Researcher: The surface this nanobody covers is a patch of helices and adjoining loops on a MarR family transcriptional regulator from Flavobacteriales.

The target sequence is: MLNRDVVVQVMKGGNVFAEHIGNTLHPFGLSLQQFNVLRILRGRNGVAASLESITEDMIHRVSNTSRIVDKLLEKAFVKRAVCLENRRKVNIFITQKGLRLLKKIDKIINQTEETLTASLSKKEMDQLLQLLNKLKTK

The starting nanobody, numbered sequentially rather than by an antibody scheme, is: QVQLQESGGGLVQAGGSLRLSCAASGNIFSFLRMGWYRQAPGKEREFVAAISSTGKTSYADSVKGRFTISRDNAKNTVYLQMNSLKPEDTAVYYCASTGYEYWGQGTQVTVSS

Predicted structure:
């Protein structure tokens, strides 16, 4: 009973966060998954990313990272290049347009995250992270 | 906020071994996919190895079979065991959280012939 309640409420809480972040992104024409890809590429600090590596870094495992990247290519937020050392490899990079978009979004996303956690003190947020960490370790 | 600090670099002869460590601060380490990257003089920074939060590993082709990434969540530390080192492995090695914008300062590895 209690074990089930914990699992269900964590899942529901994750869905609530994803919904609010998605709503914040909607005026910028981005899905949550597109936003996640852009942040992953920015975090690479100039290092090329393959589709496989982007998928591994996603918050939610998705089966069609290629389609997400294609949408970002259409919007010119990312670009593709063939690896000079291995032409079978495709390198994905964030563009300056993508970086400028993320710069605008960061401030608003920070506000959304603050609102979503506003009922928790810093100590409570630290405790929550510790508990979630315990759930992932043996 | 996560801070990353690499250690264990140095000078080693070709064929030798080194073990790099990356200590992370904060309480979200066990959630992070961690990775090692390197940058040789005059070259772009490149991927070396990564390990997911659940322990799945991936490697660049140039280091497969020679390098092993591992993690110790109790110590908030990720490791890179580098064996059979070659002069081509000479670079500054960076620890990073590959899903977030956290990067270490880097540690120099120099492999002499």
């Amino acid at each position: 009973m209690l074990n089930r309640d914990v699992v269900v409420q964590v899942m529901k809480g994750g869905n609530v966060f994803a919904e609010h972040i998605g709503n914040t992104l909607h005026p910028f024409g981005l899905s949550l998954q597109q936003f996640n890809v852009l942040r992953i590429l920015r975090g690479r600090n100039g290092v090329a990313a393959s589709l496989e590596s982007i998928t591994e870094d996603m918050i939610h495992r998705v089966s069609n990272t290629s389609r997400i990247v294609d949408k970002l290519l259409e919007k010119a937020f990312v670009k593709r290049a063939v690896c000079l050392e291995n032409r079978r490899k495709v390198n994905i990079f964030i563009t300056q347009k993508g970086l400028r978009l993320l710069k605008k979004i960061d401030k608003i996303i920070n506000q959304t995250e603050e609102t979503l956690t506003a009922s928790l003190s810093k100590k409570e947020m630290d405790q929550l992270l510790q508990l979630l960490n315990k759930l992932k370790t043996k | 906020q996560v801070q990353l600090q690499e250690s264990g670099g140095g000078l080693v002869q070709a064929g030798g071994s080194l073990r790099l460590s990356c200590a992370a601060s904060g309480n979200i380490f066990s959630f992070l996919r961690m990775g090692w990257y390197r940058q040789a003089p005059g070259k772009e920074r490149e991927f070396v190895a990564a390990i997911s939060s659940t322990g799945k590993t991936s490697y660049a082709d140039s280091v497969k079979g020679r390098f092993t990434i591992s993690r110790d969540n109790a110590k908030n530390t990720v490791y890179l065991q580098m064996n059979s080192l070659k002069p081509e492995d000479t670079a500054v090695y960076y620890c990073a959280s590959t899903g977030y914008e956290y990067w270490g300062q880097g540690t120099q590895v120099t492999v002499s012939s």

Modeller: All structures and outcomes here are computed, with no binding measurements behind them. The starting design has no reliable predicted placement on the target.

Researcher: Do the binder substitutions F31S, S58N and E101D together hurt or help binding?

Modeller: They are predicted to hurt, so the starting design remains the current lead. The mutant alters all three CDR loops, but neither design docks convincingly, so contacts cannot explain the difference.

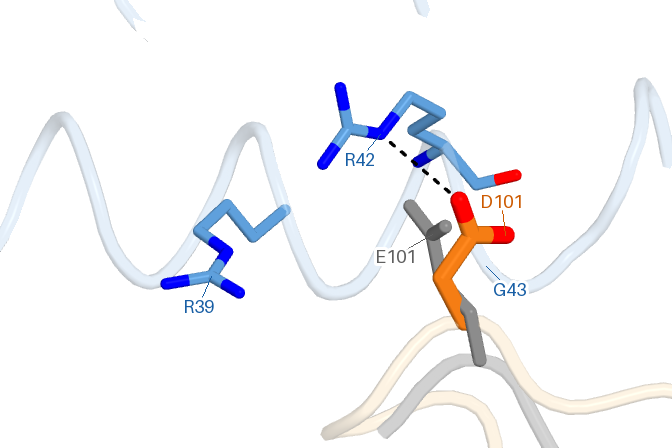
E101D is shown with target R39, R42 and G43, the old side chain in gray, the new in orange and target residues in blue. The close-ups each come from a single predicted structure, whose polar contacts are dashed; the description keeps to bonds found in a majority of the models.

Researcher: Might the S30N mutant bind more poorly?

Modeller: No, it is expected to bind far better, and becomes the current lead. A defined pose emerges. In CDR1, N30 hydrogen-bonds through its backbone to target N133, bonds to the backbone of target N133 and K136, and rests against both. Asparagine's amide reaches farther than serine's hydroxyl, which may let it fasten onto the end of this target helix.

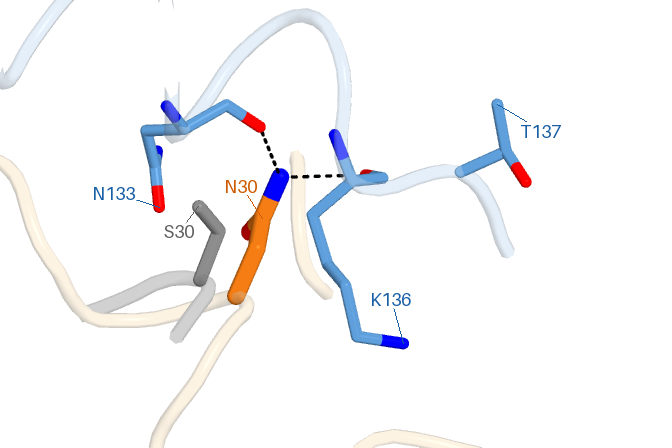
S30N is shown with target N133, K136 and T137.

Researcher: Would you estimate that N27V improves, impairs or maintains binding?

Modeller: It likely impairs binding in the prediction. N27 in CDR1 lies against target L129 and Q130, whereas valine only grazes target N133. Binder I28 gains contact with target L132 and N133, and binder E101 a salt bridge to target R39, while binder F31 leaves N133. The branched side chain may shift the loop unfavorably.

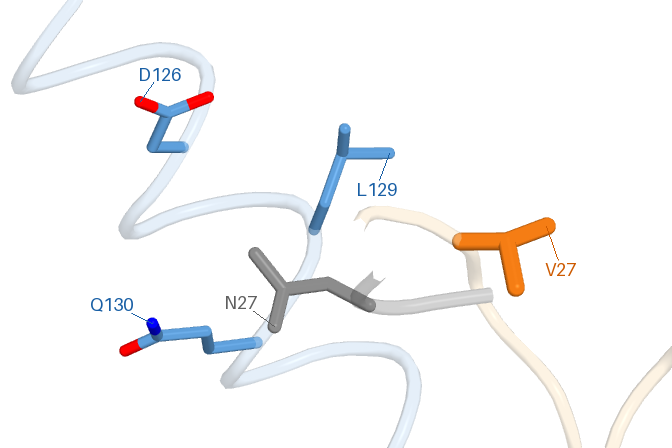
N27V is shown with target D126, L129 and Q130.

Researcher: Would T98S outcompete the current lead?

Modeller: No, it is predicted to lose. T98 in CDR3 presses against target R44 and hydrogen-bonds to target D57. Serine keeps a hydroxyl yet hardly reaches D57, suggesting that threonine's methyl both supplies packing and orients the hydrogen bond.

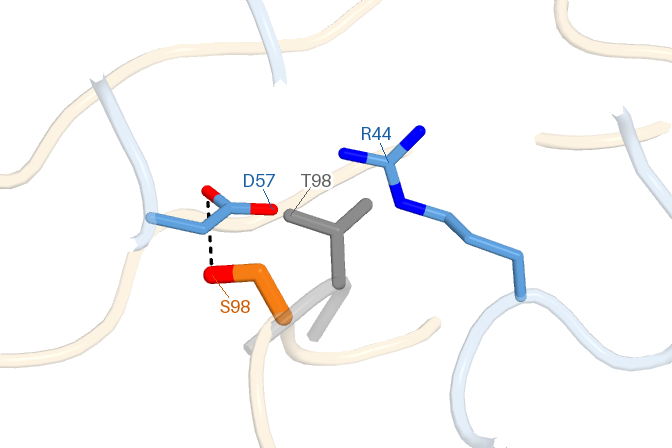
T98S is shown with target R44 and D57.

Researcher: Does F29Y hurt or help?

Modeller: It hurts predicted binding greatly. F29 in CDR1 hydrogen-bonds to target N133 through its backbone, and with tyrosine no dependable pose remains. That contact does not explain why an added hydroxyl matters; perhaps the ring supports the loop from a site unsuited to polar groups.

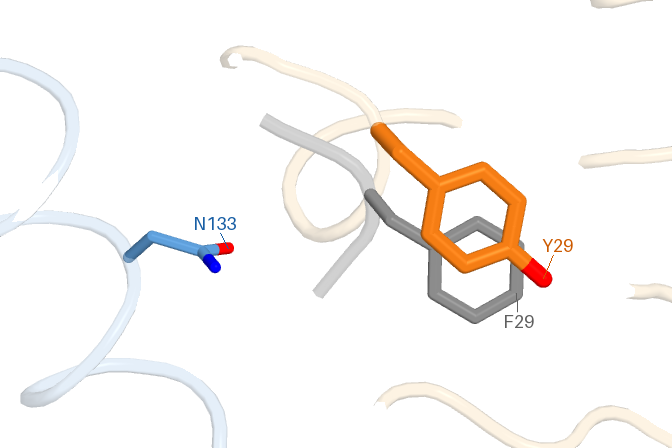
F29Y is shown with target N133.

Researcher: Might N27G, S53E and G99L together weaken binding?

Modeller: No, the mutant is expected to bind better, and all three join the current lead. Binder position 53 in CDR2 goes from brushing target K136 to forming a salt bridge with target R61 and a backbone hydrogen bond to target T137. In CDR3, G99 scarcely met target D57, while leucine settles against the hydrophobic target residues I40 and I59. G27 retains only faint contact with target L129, Q130 and N133. Elsewhere, binder F31 moves onto T137, and binder R33 and Y37 engage target D57 and R44, respectively. Charge pairing and hydrophobic packing plausibly help, but no single substitution can be credited.

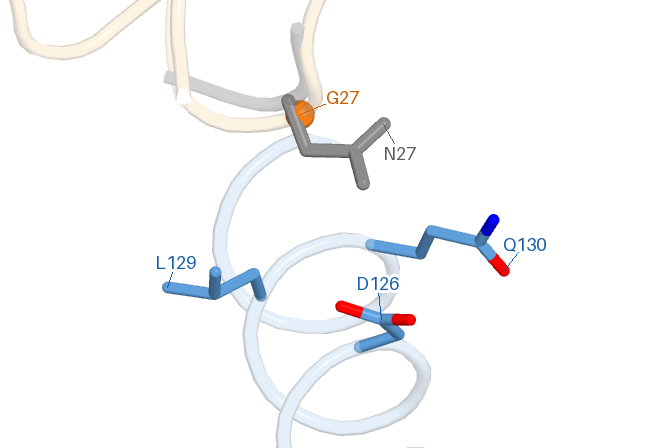
N27G is shown with target D126, L129 and Q130.

Researcher: Do I28L, N30D and F31W improve, impair or maintain binding?

Modeller: Together they likely impair modelled binding. Leucine still lies against target L129, and tryptophan trades target T137 for L132 and K136. Aspartate, lacking an amide donor, loses the bond to target N133's backbone. The backbone hydrogen bonds of binder F29 and E53 also disappear, so the cost may be shared.

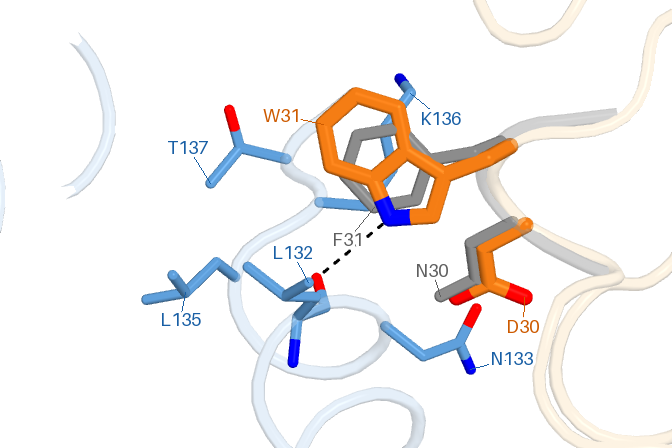
F31W and N30D are shown with target L132, N133, L135, K136 and T137.

Researcher: Would a mutant with G27A, I28L and F29I outcompete the current lead?

Modeller: No, it is predicted to lose by a wide margin. Binder positions 27 and 29 keep no lasting contact, and 28 slides from target L129 to Q130. Binder positions 29 and 30 both lose their hydrogen bonds to target N133, suggesting that the combination dislodges CDR1.

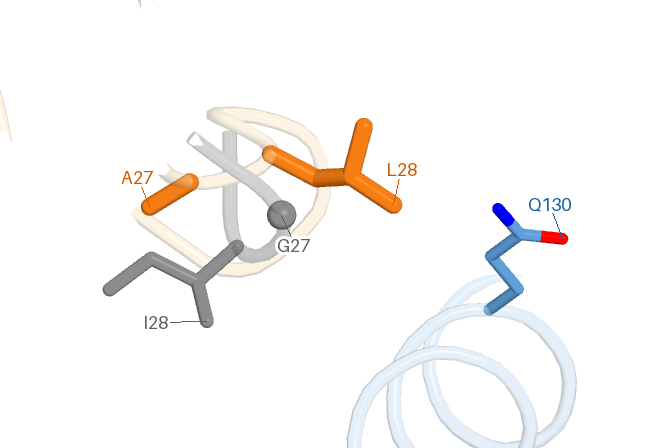
I28L and G27A are shown with target Q130, the old binder laid onto the new pose.

Researcher: Does N30K help or hurt?

Modeller: It hurts predicted binding severely. Asparagine's hydrogen bonds to target N133 give way to a glancing touch, and binder F29 and E53 lose their backbone bonds. Lysine is probably too long for this close fit, and a new salt bridge from binder R33 to target E56 does not compensate.

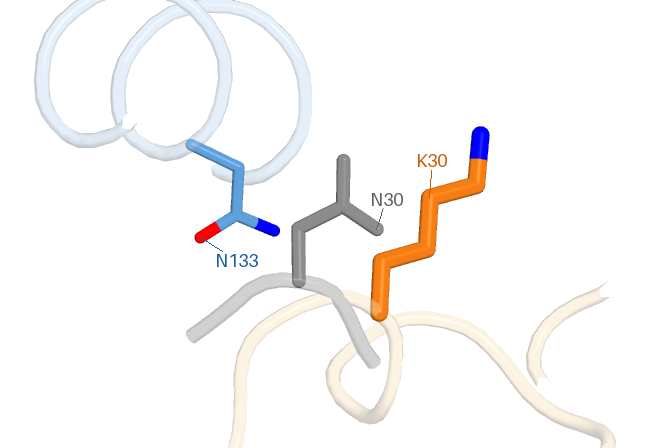
N30K is shown with target N133, the old binder laid onto the new pose.

Researcher: Might I28S bind more poorly?

Modeller: No, similar binding is expected, and the current lead keeps I28. Serine still meets target L129 and adds a hydrogen bond to target N133, as does binder N76. Polar gains may offset the smaller hydrophobic surface.

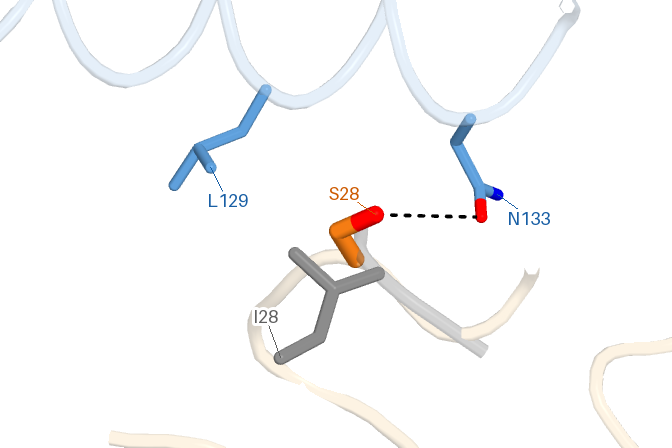
I28S is shown with target L129 and N133.

Researcher: What is your estimate for S52Y?

Modeller: It likely impairs computed binding. Binder S52 in CDR2 only skims target R61. Tyrosine reaches target E56, but binder F31 loses its packing and binder E53 its hydrogen bond at target T137. The bulky ring may displace its neighbors.

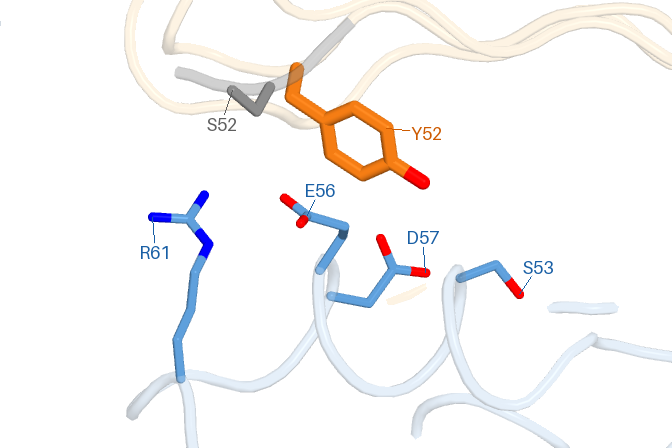
S52Y is shown with target S53, E56, D57 and R61.

Researcher: Would F29S, S52Q and E101D together outcompete the current lead?

Modeller: No, they are predicted to fall far behind. The mutant has no trustworthy pose, where the current lead has F29 bonded to target N133 and E101 paired with target R42. Losing the phenylalanine is a plausible cause, given F29Y, but the effects cannot be separated.

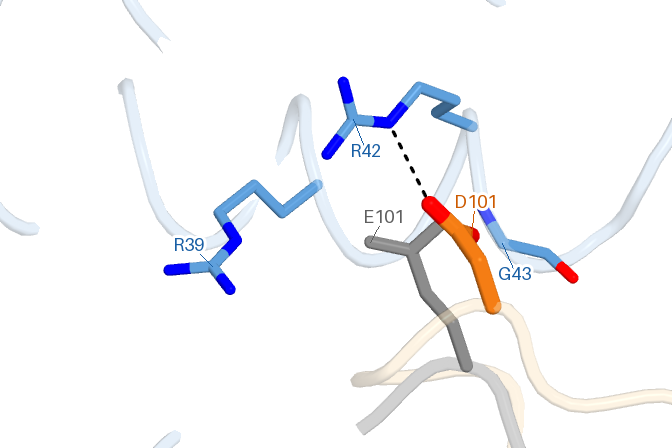
E101D, from the combined mutant, is shown with target R39, R42 and G43.

Researcher: Does T54E hurt or help?

Modeller: It is predicted to hurt. T54 in CDR2 lightly touches target T137 and K138, while glutamate forms salt bridges with target R61 and K136. However, binder F31's packing and binder E53's hydrogen bond at T137 are lost, as is binder K56's packing against target E56. The new charge pairs may pull the loop out of place.

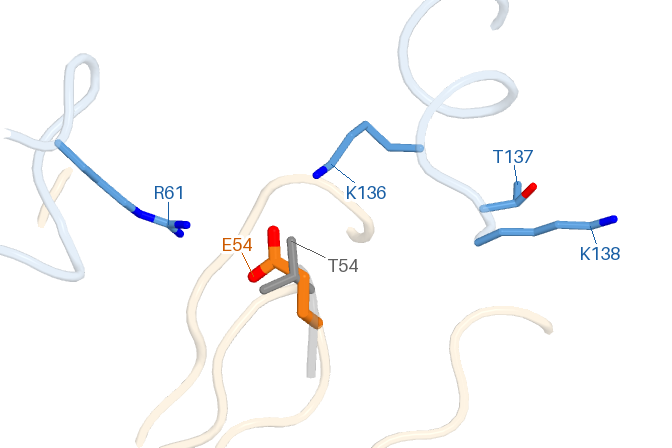
T54E is shown with target R61, K136, T137 and K138.

Researcher: Might E101D alone bind more poorly?

Modeller: Yes, poorer binding is expected. E101 in CDR3 lies against target R42 and G43 and forms a salt bridge with R42. Aspartate keeps only the G43 contact; it has the same charge but apparently too little reach.

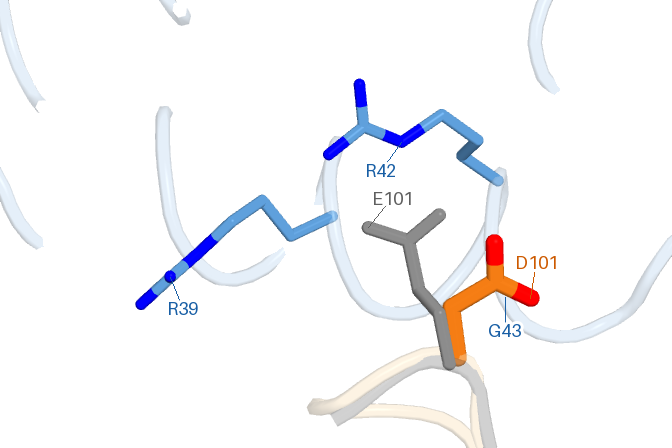
E101D is shown with target R39, R42 and G43.

Researcher: Does S52T improve, impair or maintain binding?

Modeller: It likely improves modelled binding, and joins the current lead. Where serine barely met target R61, threonine nestles against target E56. Binder R33 gains contact with target S53, and binder K56 a salt bridge to target E52. An extra methyl seems to fill the space without the disturbance at target T137 seen with tyrosine.

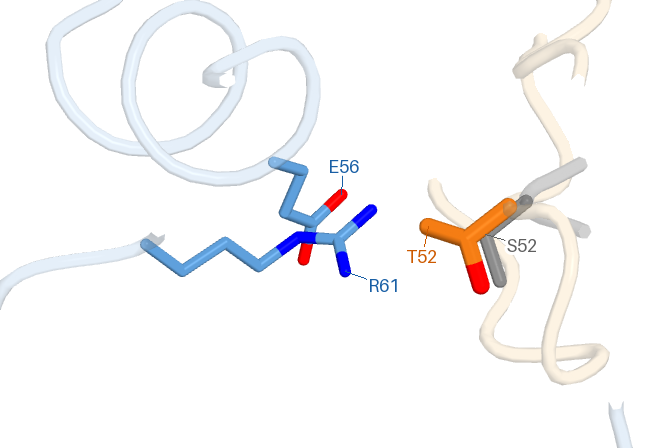
S52T is shown with target E56 and R61.

Researcher: Would G27I, F29I and L99M together outcompete the current lead?

Modeller: No, they are predicted to lose heavily. Methionine preserves leucine's contacts with target I40 and I59, but neither new isoleucine holds onto the target. Binder positions 29 and 30 lose their backbone bonds to target N133, and binder Y37 releases target R44. This points toward CDR1, though it does not clear L99M.

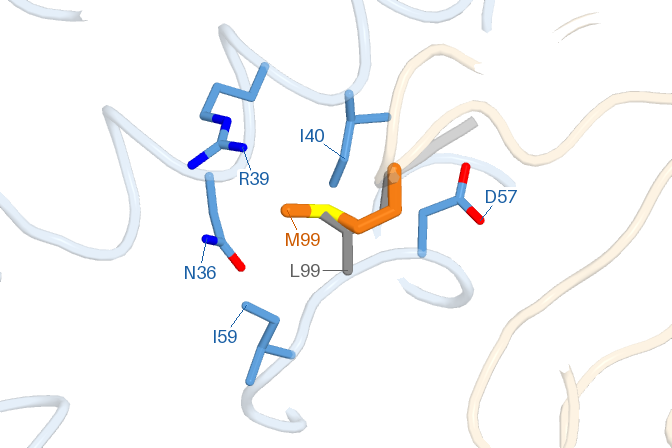
L99M is shown with target N36, R39, I40, D57 and I59.

Researcher: Which design comes out best overall?

Modeller: The one carrying N27G, S30N, S52T, S53E and G99L. It is predicted to bind far better than the start, with moderate confidence in its interface.

Its sequence is: QVQLQESGGGLVQAGGSLRLSCAASGGIFNFLRMGWYRQAPGKEREFVAAITETGKTSYADSVKGRFTISRDNAKNTVYLQMNSLKPEDTAVYYCASTLYEYWGQGTQVTVSS

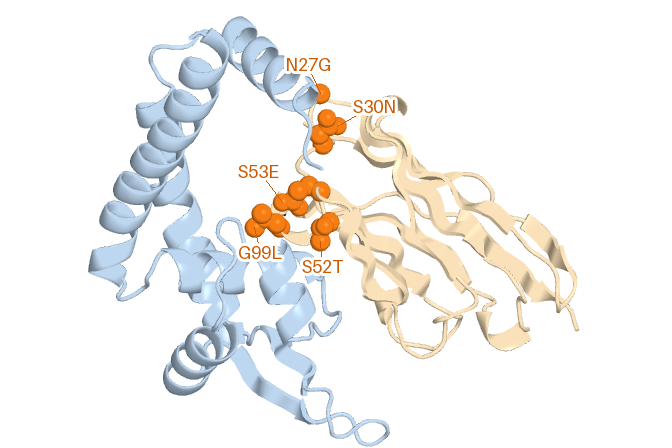
The whole final complex is shown with the target pale blue, the binder pale orange and side chains that differ from the start as orange spheres.

Researcher: What does this target want from a binder?

Modeller: The predictions favor a CDR1 hydrogen-bonded to target N133, with phenylalanine at binder position 29 and asparagine at 30; position 28 accepts isoleucine or serine. In CDR2 they favor a compact threonine at 52, glutamate at 53 facing target R61, and lysine at 56 facing target E52 and E56.

In CDR3 they favor threonine at 98 for target D57, a hydrophobic side chain at 99 for target I40 and I59, and glutamate at 101 to reach target R42. The choices at binder 27, 53 and 99 are supported only as a group. Binder R33 pairs with target D57, and framework residues Y37, R45 and W103 contact the target stretch from G43 to V47, though these and binder K56 are untested by substitution.

The predictions argue against replacing binder F29 or N30, trimming 98 or 101, placing valine at 27 or a large ring at 52, and adding salt bridges at the expense of the contacts with target T137.